Substitutions in a minibinder against an archaeal DUF424 protein

The starting design is a helical minibinder of 75 residues that lays its first and third helices against a DUF424 family protein from Archaea, mostly over the target's strands. Every structure here is a model, and every verdict on binding is computed rather than measured.

Target: MFILKIHKADNSQVVSVCDSDIVGKVFEEKGIVLDISKSFYSGKEKAIDDVISAISASGSAIIIGNTITAELEKRGIISESHISSIAGQRYAMIFRL

Starting binder: NNNSESIAALMRRALRLAKKISEMIKKGESVEVIKEVLEELEKVIEEIEEKDPDLSEILREMKRLLEHQFKKMQN

A model of the two together, with the target as the first chain:
Amino acid sequence: MFILKIHKADNSQVVSVCDSDIVGKVFEEKGIVLDISKSFYSGKEKAIDDVISAISASGSAIIIGNTITAELEKRGIISESHISSIAGQRYAMIFRL
Amino acid sequence: NNNSESIAALMRRALRLAKKISEMIKKGESVEVIKEVLEELEKVIEEIEEKDPDLSEILREMKRLLEHQFKKMQN
């Protein structure tokens, strides 16, 4: 299961998606802090199909977690070359313009 | 809005800059060039923050992750 939040601005949407099991954790590497306890990542629990639908509808996304990145990579939605890692957590961003 | 960009136009510009930075890091562009585009993105985010602080939070999170990628590239 994944935590999905939709961030809307006029006709634009950006979604944030994280693995449910990392909610409330903080990751730090090279002075960069990724805090999954922030309200920015606080959303609703969704299965993979709902996550994919939301990403398709929004176009742009922040994706954090080893499970969600693997699921999206397996489906060809993101590629390995666009996946990075911070303190053991894989992440990716989608920029659809 | 003739003297300022709409929030939608600012958002589109910020996302375009973020994408450009991501591609430049992946290609190994010079540190100085990437820093310049990061500074440009910061100015757009500041403009958005004055109009919609919640929306600027999205872009600051993206910029934070881009900065992480940039720092890893420099090692």

On the binder's first helix, Met11 meets the target's Ser12, while Leu15, Ala18 and Lys19 cover the target's Phe95 and Leu97. On the third, Met62 and Leu65 rest on a patch including the target's Leu34, Ile62, Tyr91 and Met93, and His68 and Gln69 add hydrogen bonds. This design is the current lead, and each step alters the binder that holds that place.

What comes of glutamate in place of Arg12 and lysine in place of Leu65? Prediction: the pair is severely damaging. The binder adopts a different pose, with Glu12 on the target's Ile62. Leu65 lay on the target's Leu34, Tyr91 and Met93, whereas Lys65 only grazes its Leu97. A charge probably suits that greasy patch poorly.

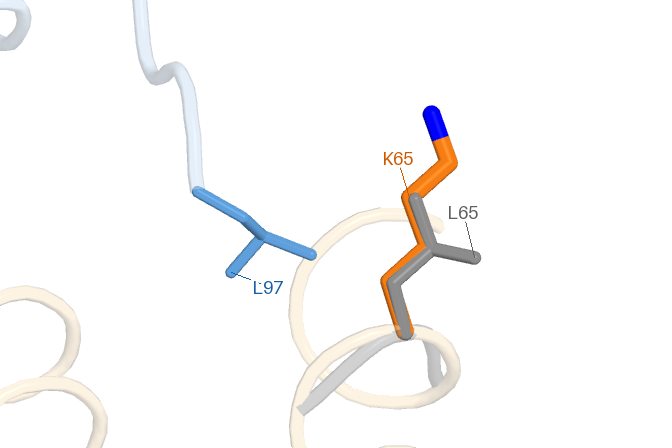
Lysine in place of Leu65 near the target's Leu97, with the old binder laid onto the new pose (old side chain gray, new orange, target blue). Only one of the repeated predictions is pictured each time, with dashes for its possible hydrogen bonds; only those that persist from model to model count as bonds in the text.

How does the binder fare with leucine in place of Ile7, threonine in place of Leu55, asparagine in place of Leu65 and tyrosine in place of Lys72? Prediction: very badly. No reliable pose emerges. Making Leu65 polar and removing Lys72's salt bridge to the target's Glu29 are plausible causes, but neither is isolated.

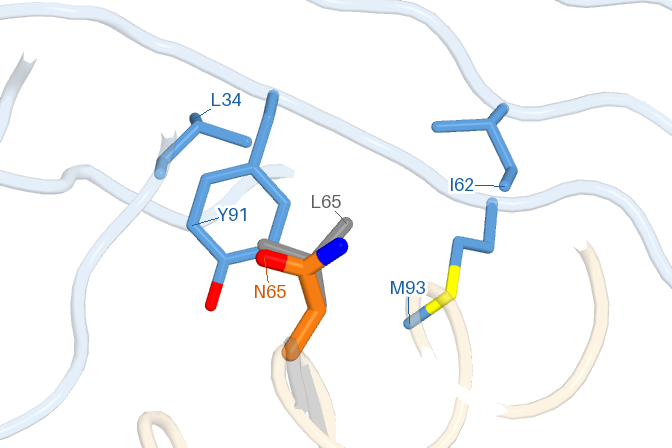
Asparagine in place of Leu65, laid onto the earlier pose beside the target's Leu34, Ile62, Tyr91 and Met93.

What about valine in place of Ala8, lysine in place of Glu57, tyrosine in place of Glu61 and aspartate in place of Glu67? Prediction: the set is tolerated, and the current lead stays. Tyr61 gives up a salt bridge to the target's Lys38 but lies against its Leu34, Phe40, Tyr41 and Ile64 and hydrogen-bonds to its Asp35 backbone. The bridge appears replaceable.

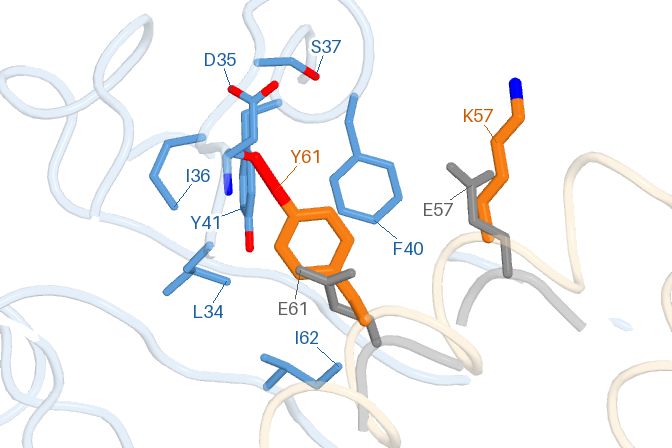
Tyrosine in place of Glu61 and lysine in place of Glu57, with the target's Leu34, Asp35, Phe40 and Tyr41.

What follows from isoleucine in place of Glu61 and lysine in place of Leu65? Prediction: the combination is highly damaging. Ile61 touches the target's Ile62 and Ile64 but lacks glutamate's polar bonds. Lys65 leaves the target's Leu34 and hydrogen-bonds to its Ser84 and His82 backbone, which apparently cannot repay the loss of a hydrophobic anchor.

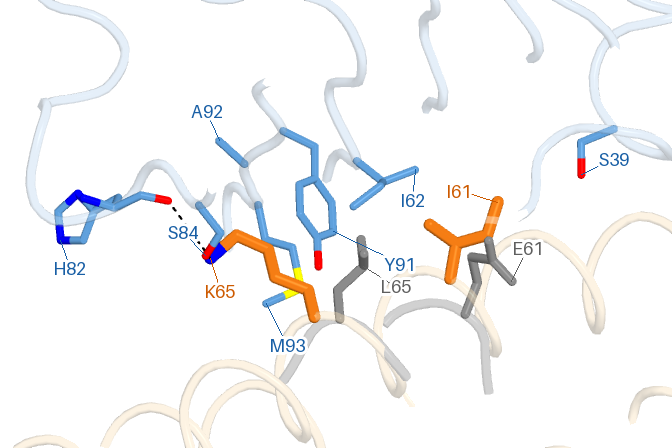
Lysine in place of Leu65 and isoleucine in place of Glu61, with the target's Ile62, His82, Ser84 and Tyr91.

What happens with leucine in place of Met11 and glutamate in place of Gln69? Prediction: the pair is advantageous and becomes the current lead. Leu11 extends its contact from the target's Ser12 to Gln13. Glu69 keeps the hydrogen bond to the target's Ser84 and adds one to Tyr91, as a carboxylate readily does with hydroxyl groups. Either could account for the gain, which comes although the binder's Glu61 loses its salt bridge.

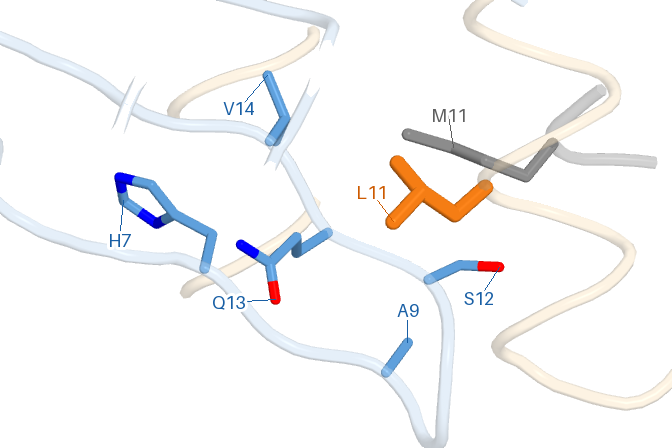
Leucine in place of Met11, with the target's Ala9, Ser12 and Gln13.

How do valine in place of Ile58 and phenylalanine in place of His68 turn out? Prediction: they are advantageous, and both are carried forward. The smaller Val58 still reaches the target's His7 and Phe40. Phe68 forfeits hydrogen bonds to the target's Glu29 and Tyr91 but nestles among those residues and its Lys30, Ile32, Ser85 and Ile86. This site may reward a nonpolar ring more than polar bonding.

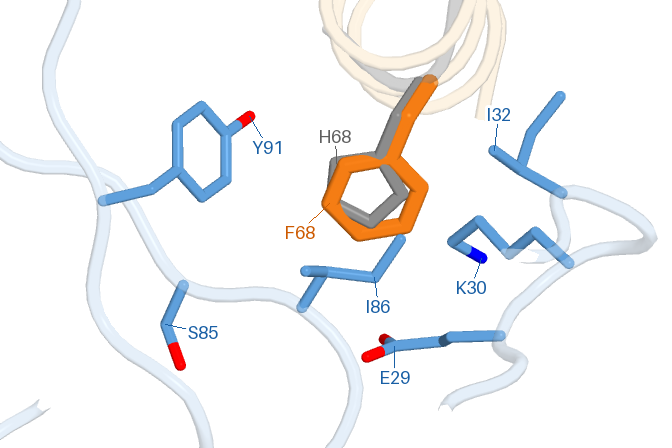
Phenylalanine in place of His68, among the target's Glu29, Lys30, Ile32, Ser85, Ile86 and Tyr91.

What is the effect of phenylalanine in place of Leu55 and aspartate in place of Lys71? Prediction: heavy damage. Phe55 spreads from the target's His7 onto its Ala9, Gln13 and neighbors, while the binder's Leu11 loses hold of those two residues, suggesting crowding. The short Asp71 drops the hydrogen bond to the target's Lys30 backbone and scarcely reaches its Ile32.

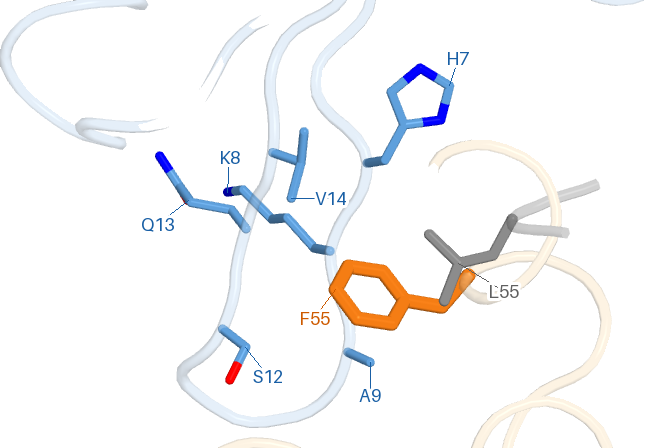
Phenylalanine in place of Leu55, with the target's His7, Lys8, Ala9, Gln13 and Val14.

What results from arginine in place of Ile7, histidine in place of Leu11, serine in place of Lys19 and isoleucine in place of Glu67? Prediction: the set is strongly damaging. Arg7 forms a salt bridge with the target's Asp10, and His11 a hydrogen bond with its Ser12. However, position 11 leaves the target's Ala9 and Gln13, and Ser19 falls short of its Leu97. Lost packing seems to outweigh the polar gains.

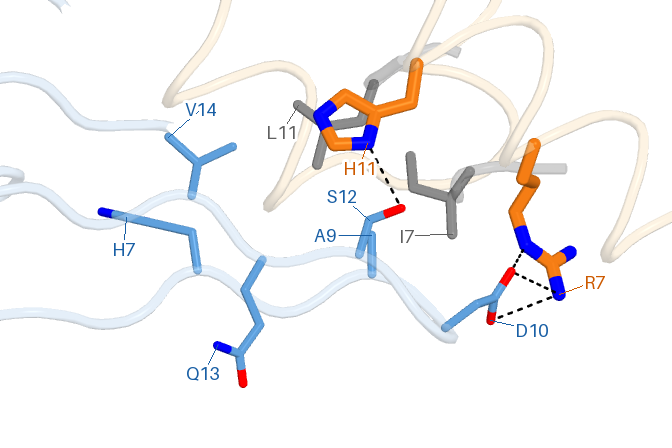
Histidine in place of Leu11 and arginine in place of Ile7, with the target's Ala9, Asp10, Ser12 and Gln13.

Where do threonine in place of Glu61 and tyrosine in place of Leu65 leave the design? Prediction: the pair is damaging. Thr61 trades its packing for a hydrogen bond to the target's Ser39. Tyr65 reaches the target's Ile64 but loses its Ile86 and Met93, so a rigid ring may fit here less well than leucine.

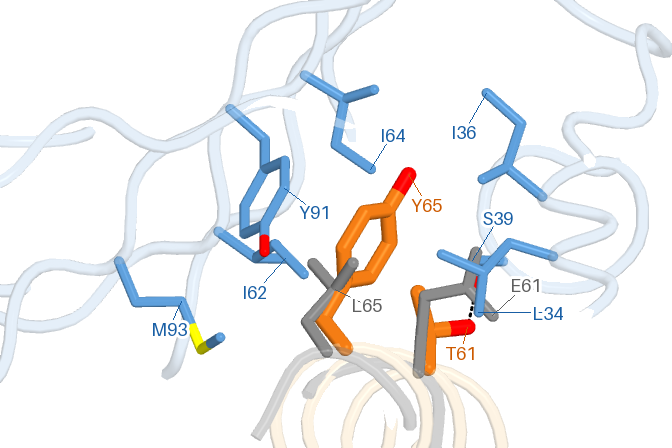
Tyrosine in place of Leu65 and threonine in place of Glu61, with the target's Leu34, Ser39, Ile64 and Met93.

What of phenylalanine in place of Lys19 and proline in place of Lys71? Prediction: the damage is large. Phe19 covers the target's Phe95 and Leu97 as lysine did. Pro71 has no stable contact, and the binder's Phe68 slips off the target's Ser85 and Tyr91. Proline, lacking a backbone amide hydrogen, probably disturbs the third helix.

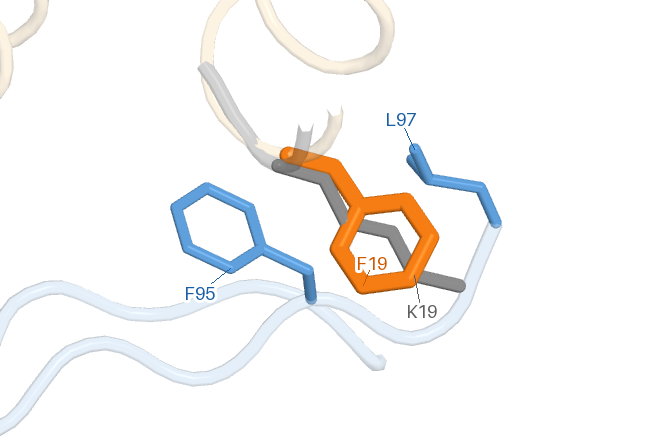
Phenylalanine in place of Lys19, with the target's Phe95 and Leu97.

What do glutamine in place of Glu47 and aspartate in place of Glu69 bring? Prediction: they are damaging. Position 47 remains outside the interface. Asp69 hydrogen-bonds to the target's Ser84 as well as Tyr91, but the binder's Leu65 and Phe68 lose some packing. The shorter side chain may pull the helix out of its best fit.

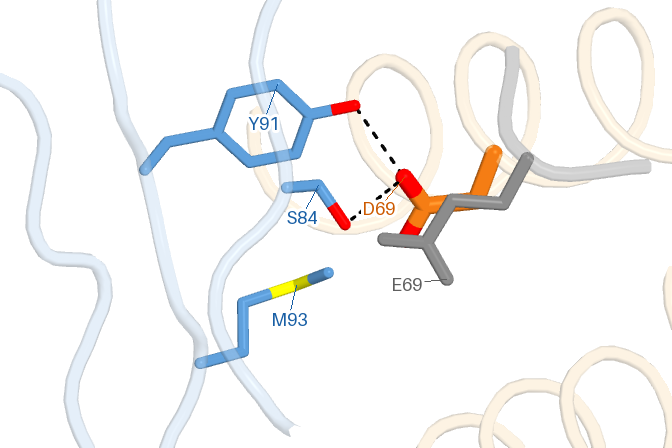
Aspartate in place of Glu69, with the target's Ser84, Tyr91 and Met93.

How are valine in place of Ala8 and arginine in place of Leu55 received? Prediction: they are severely damaging. Arg55 abandons the target's His7, and the binder's Ile7 and Leu11 come away from the target's Ala9. Val8 appeared in a tolerated set earlier, which makes the long, charged arginine the likelier cause.

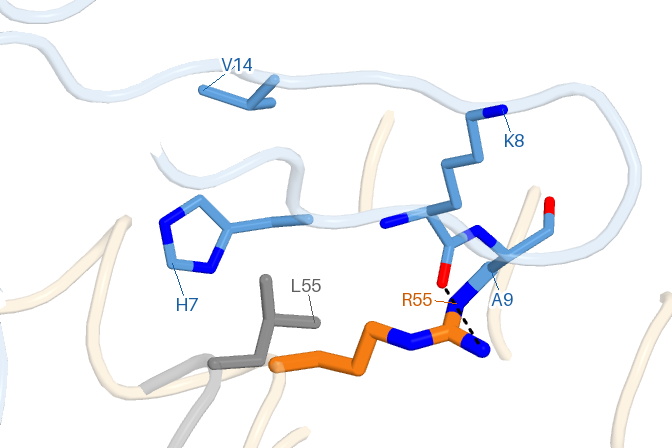
Arginine in place of Leu55, with the target's His7, Lys8, Ala9 and Val14.

What happens given arginine in place of Ala18 and aspartate in place of Glu57? Prediction: the pair is highly damaging. Arg18 touches the target's Met93 as well as Phe95, but the pose shifts and the binder's Leu11 leaves the target's Ala9 and Ser12. Asp57 only brushes the target's Phe40. There may be too little room for arginine at position 18.

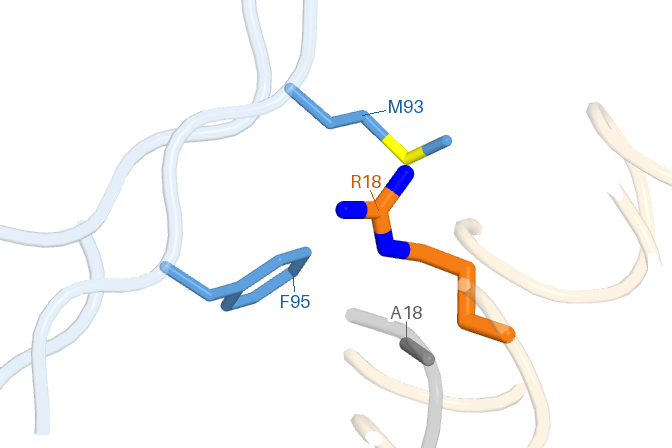
Arginine in place of Ala18, with the target's Met93 and Phe95.

What is the outcome of glycine in place of Ala8, alanine in place of Glu61, phenylalanine in place of Met62 and serine in place of Asn75? Prediction: the set is advantageous and becomes the current lead. Phe62 keeps methionine's contacts with the target's Ile62, Met93 and Phe95 and adds its Val14 and Ala61, plausibly filling the hydrophobic patch better. Gly8 makes a backbone hydrogen bond to the target's Asp10, while Ala61 and Ser75 of the binder hardly touch anything. The credit cannot be divided.

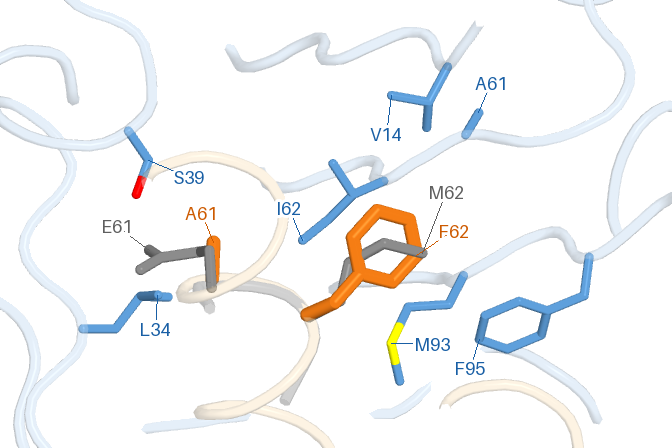
Phenylalanine in place of Met62 and alanine in place of Glu61, with the target's Val14, Ala61, Ile62, Met93 and Phe95.

What about proline in place of Leu15, arginine in place of Leu55, glutamine in place of Glu67 and threonine in place of Ser75? Prediction: heavy damage results. Leu15 sat on the target's Val14, Ser60 and Leu97, whereas Pro15 makes only glancing contact and probably distorts the first helix. Arg55 again leaves the target's His7, this time bonding to its Lys8 backbone.

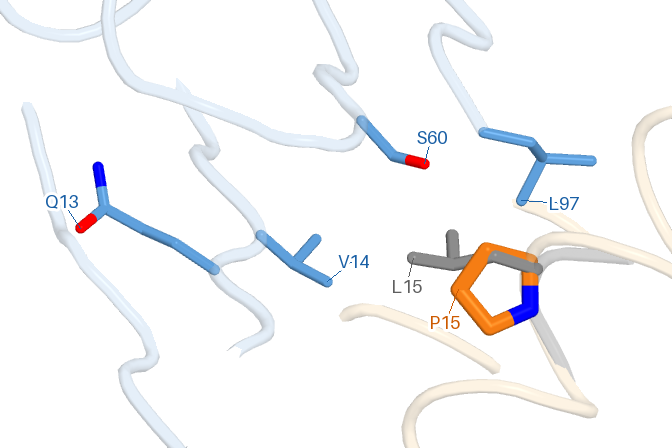
Proline in place of Leu15, with the target's Val14, Ser60 and Leu97.

How does the design respond to glutamate in place of Ser4 and glutamate in place of Lys71? Prediction: both are tolerated, though not carried forward. Position 4 stays clear of the target. Glu71 loses the hydrogen bond to the target's Lys30 backbone yet still lies along its Lys30 and Ile32, suggesting that reach matters more than charge here.

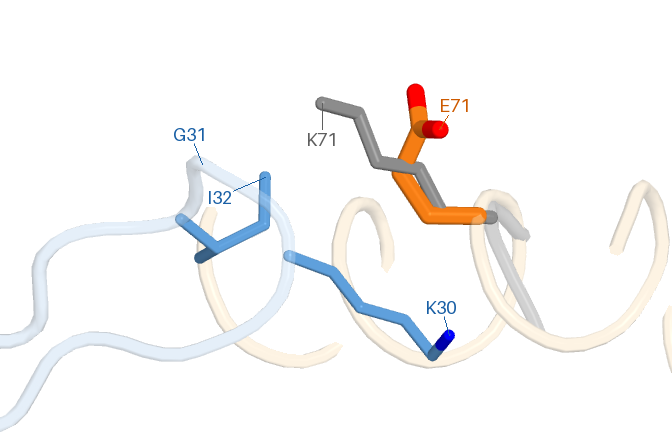
Glutamate in place of Lys71, with the target's Lys30, Gly31 and Ile32.

What comes of valine in place of Ala18, leucine in place of Asp54, alanine in place of Val58 and glycine in place of Lys71? Prediction: the set is damaging. Val18 stays on the target's Phe95, but Leu54 cannot keep the hydrogen bond to its Tyr41, Ala58 loses its Ser16, and Gly71 holds no contact. These losses may add up.

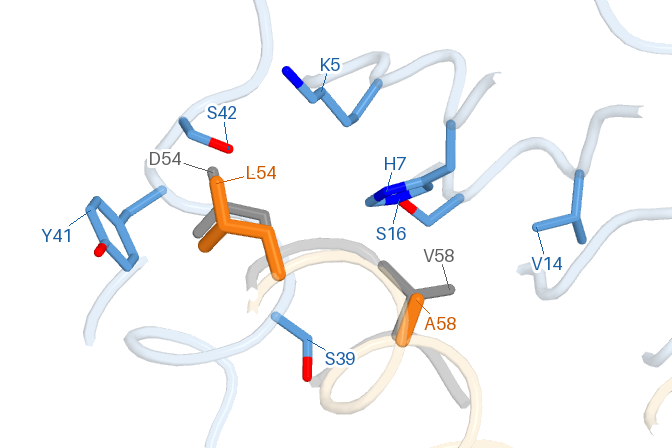
Alanine in place of Val58 and leucine in place of Asp54, with the target's His7, Ser16 and Tyr41.

What follows from tyrosine in place of Leu15 and isoleucine in place of Phe62? Prediction: the pair is damaging. Tyr15 adds contact with the target's Phe95, but Ile62 of the binder misses the target's Val14 and Ala61. That fits a benefit from the ring at position 62, although tyrosine's bulk may also cost something.

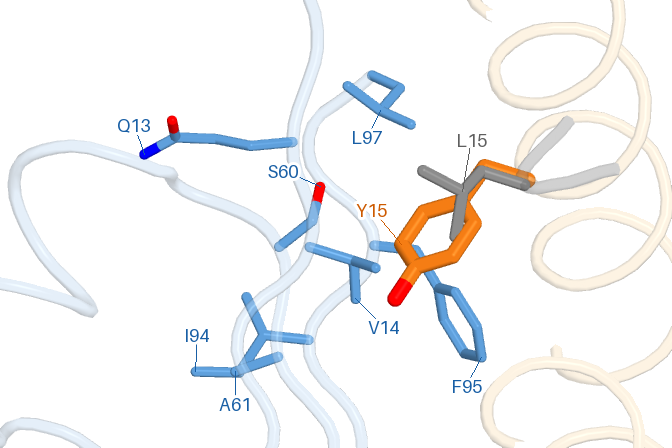
Tyrosine in place of Leu15, with the target's Val14, Ser60, Phe95 and Leu97.

What is the result of glutamate in place of Ser4 and arginine in place of Glu5? Prediction: the pair is tolerated, and the current lead stands. Both lie in the binder's opening loop, without lasting target contact before or after.

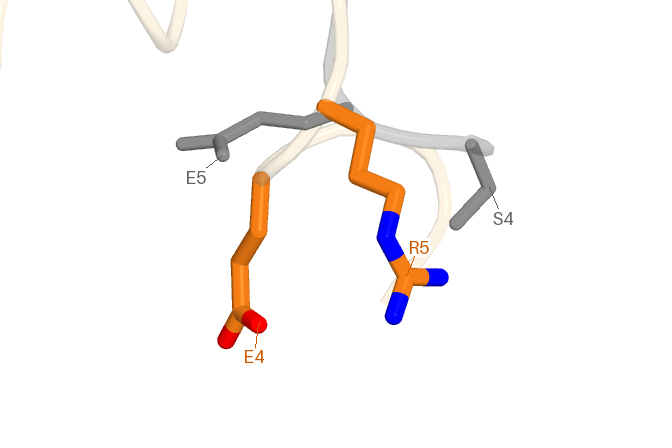
Glutamate in place of Ser4 and arginine in place of Glu5, with the old binder laid onto the new pose and no target residue near enough to draw.

The best design carries Gly8, Leu11, Val58, Ala61, Phe62, Phe68, Glu69 and Ser75. It is predicted to be a large improvement on the start, and its interface is modeled with confidence.

Final binder: NNNSESIGALLRRALRLAKKISEMIKKGESVEVIKEVLEELEKVIEEIEEKDPDLSEVLRAFKRLLEFEFKKMQS

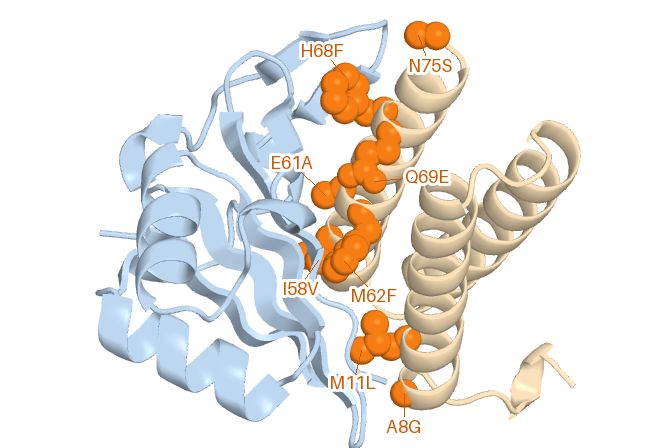
The final complex, with the target pale blue, the binder pale orange and side chains that differ from the start as orange spheres.

The predictions favor a hydrophobic core on the binder's third helix: phenylalanine at 62 against the target's Val14, Ile62, Met93 and Phe95, leucine at 65 against its Ile86, Tyr91 and Met93, and phenylalanine at 68 beside its Ile32 and Ile86. Around this core they favor glutamate at binder position 69 for the target's Tyr91, a long side chain at 71, and moderately sized nonpolar residues at 55 and 58 by the target's His7. On the first helix, they favor leucines at 11 and 15 and a small residue at 18. Binder positions 4 and 5 appear free to vary, and 61 needs no salt bridge.

Since the substitutions come in groups, these preferences are inferences. The predictions argue against polar or charged residues at binder position 65, bulk at 18 or 55, proline within either contacting helix, and new polar bonds bought at the expense of packing.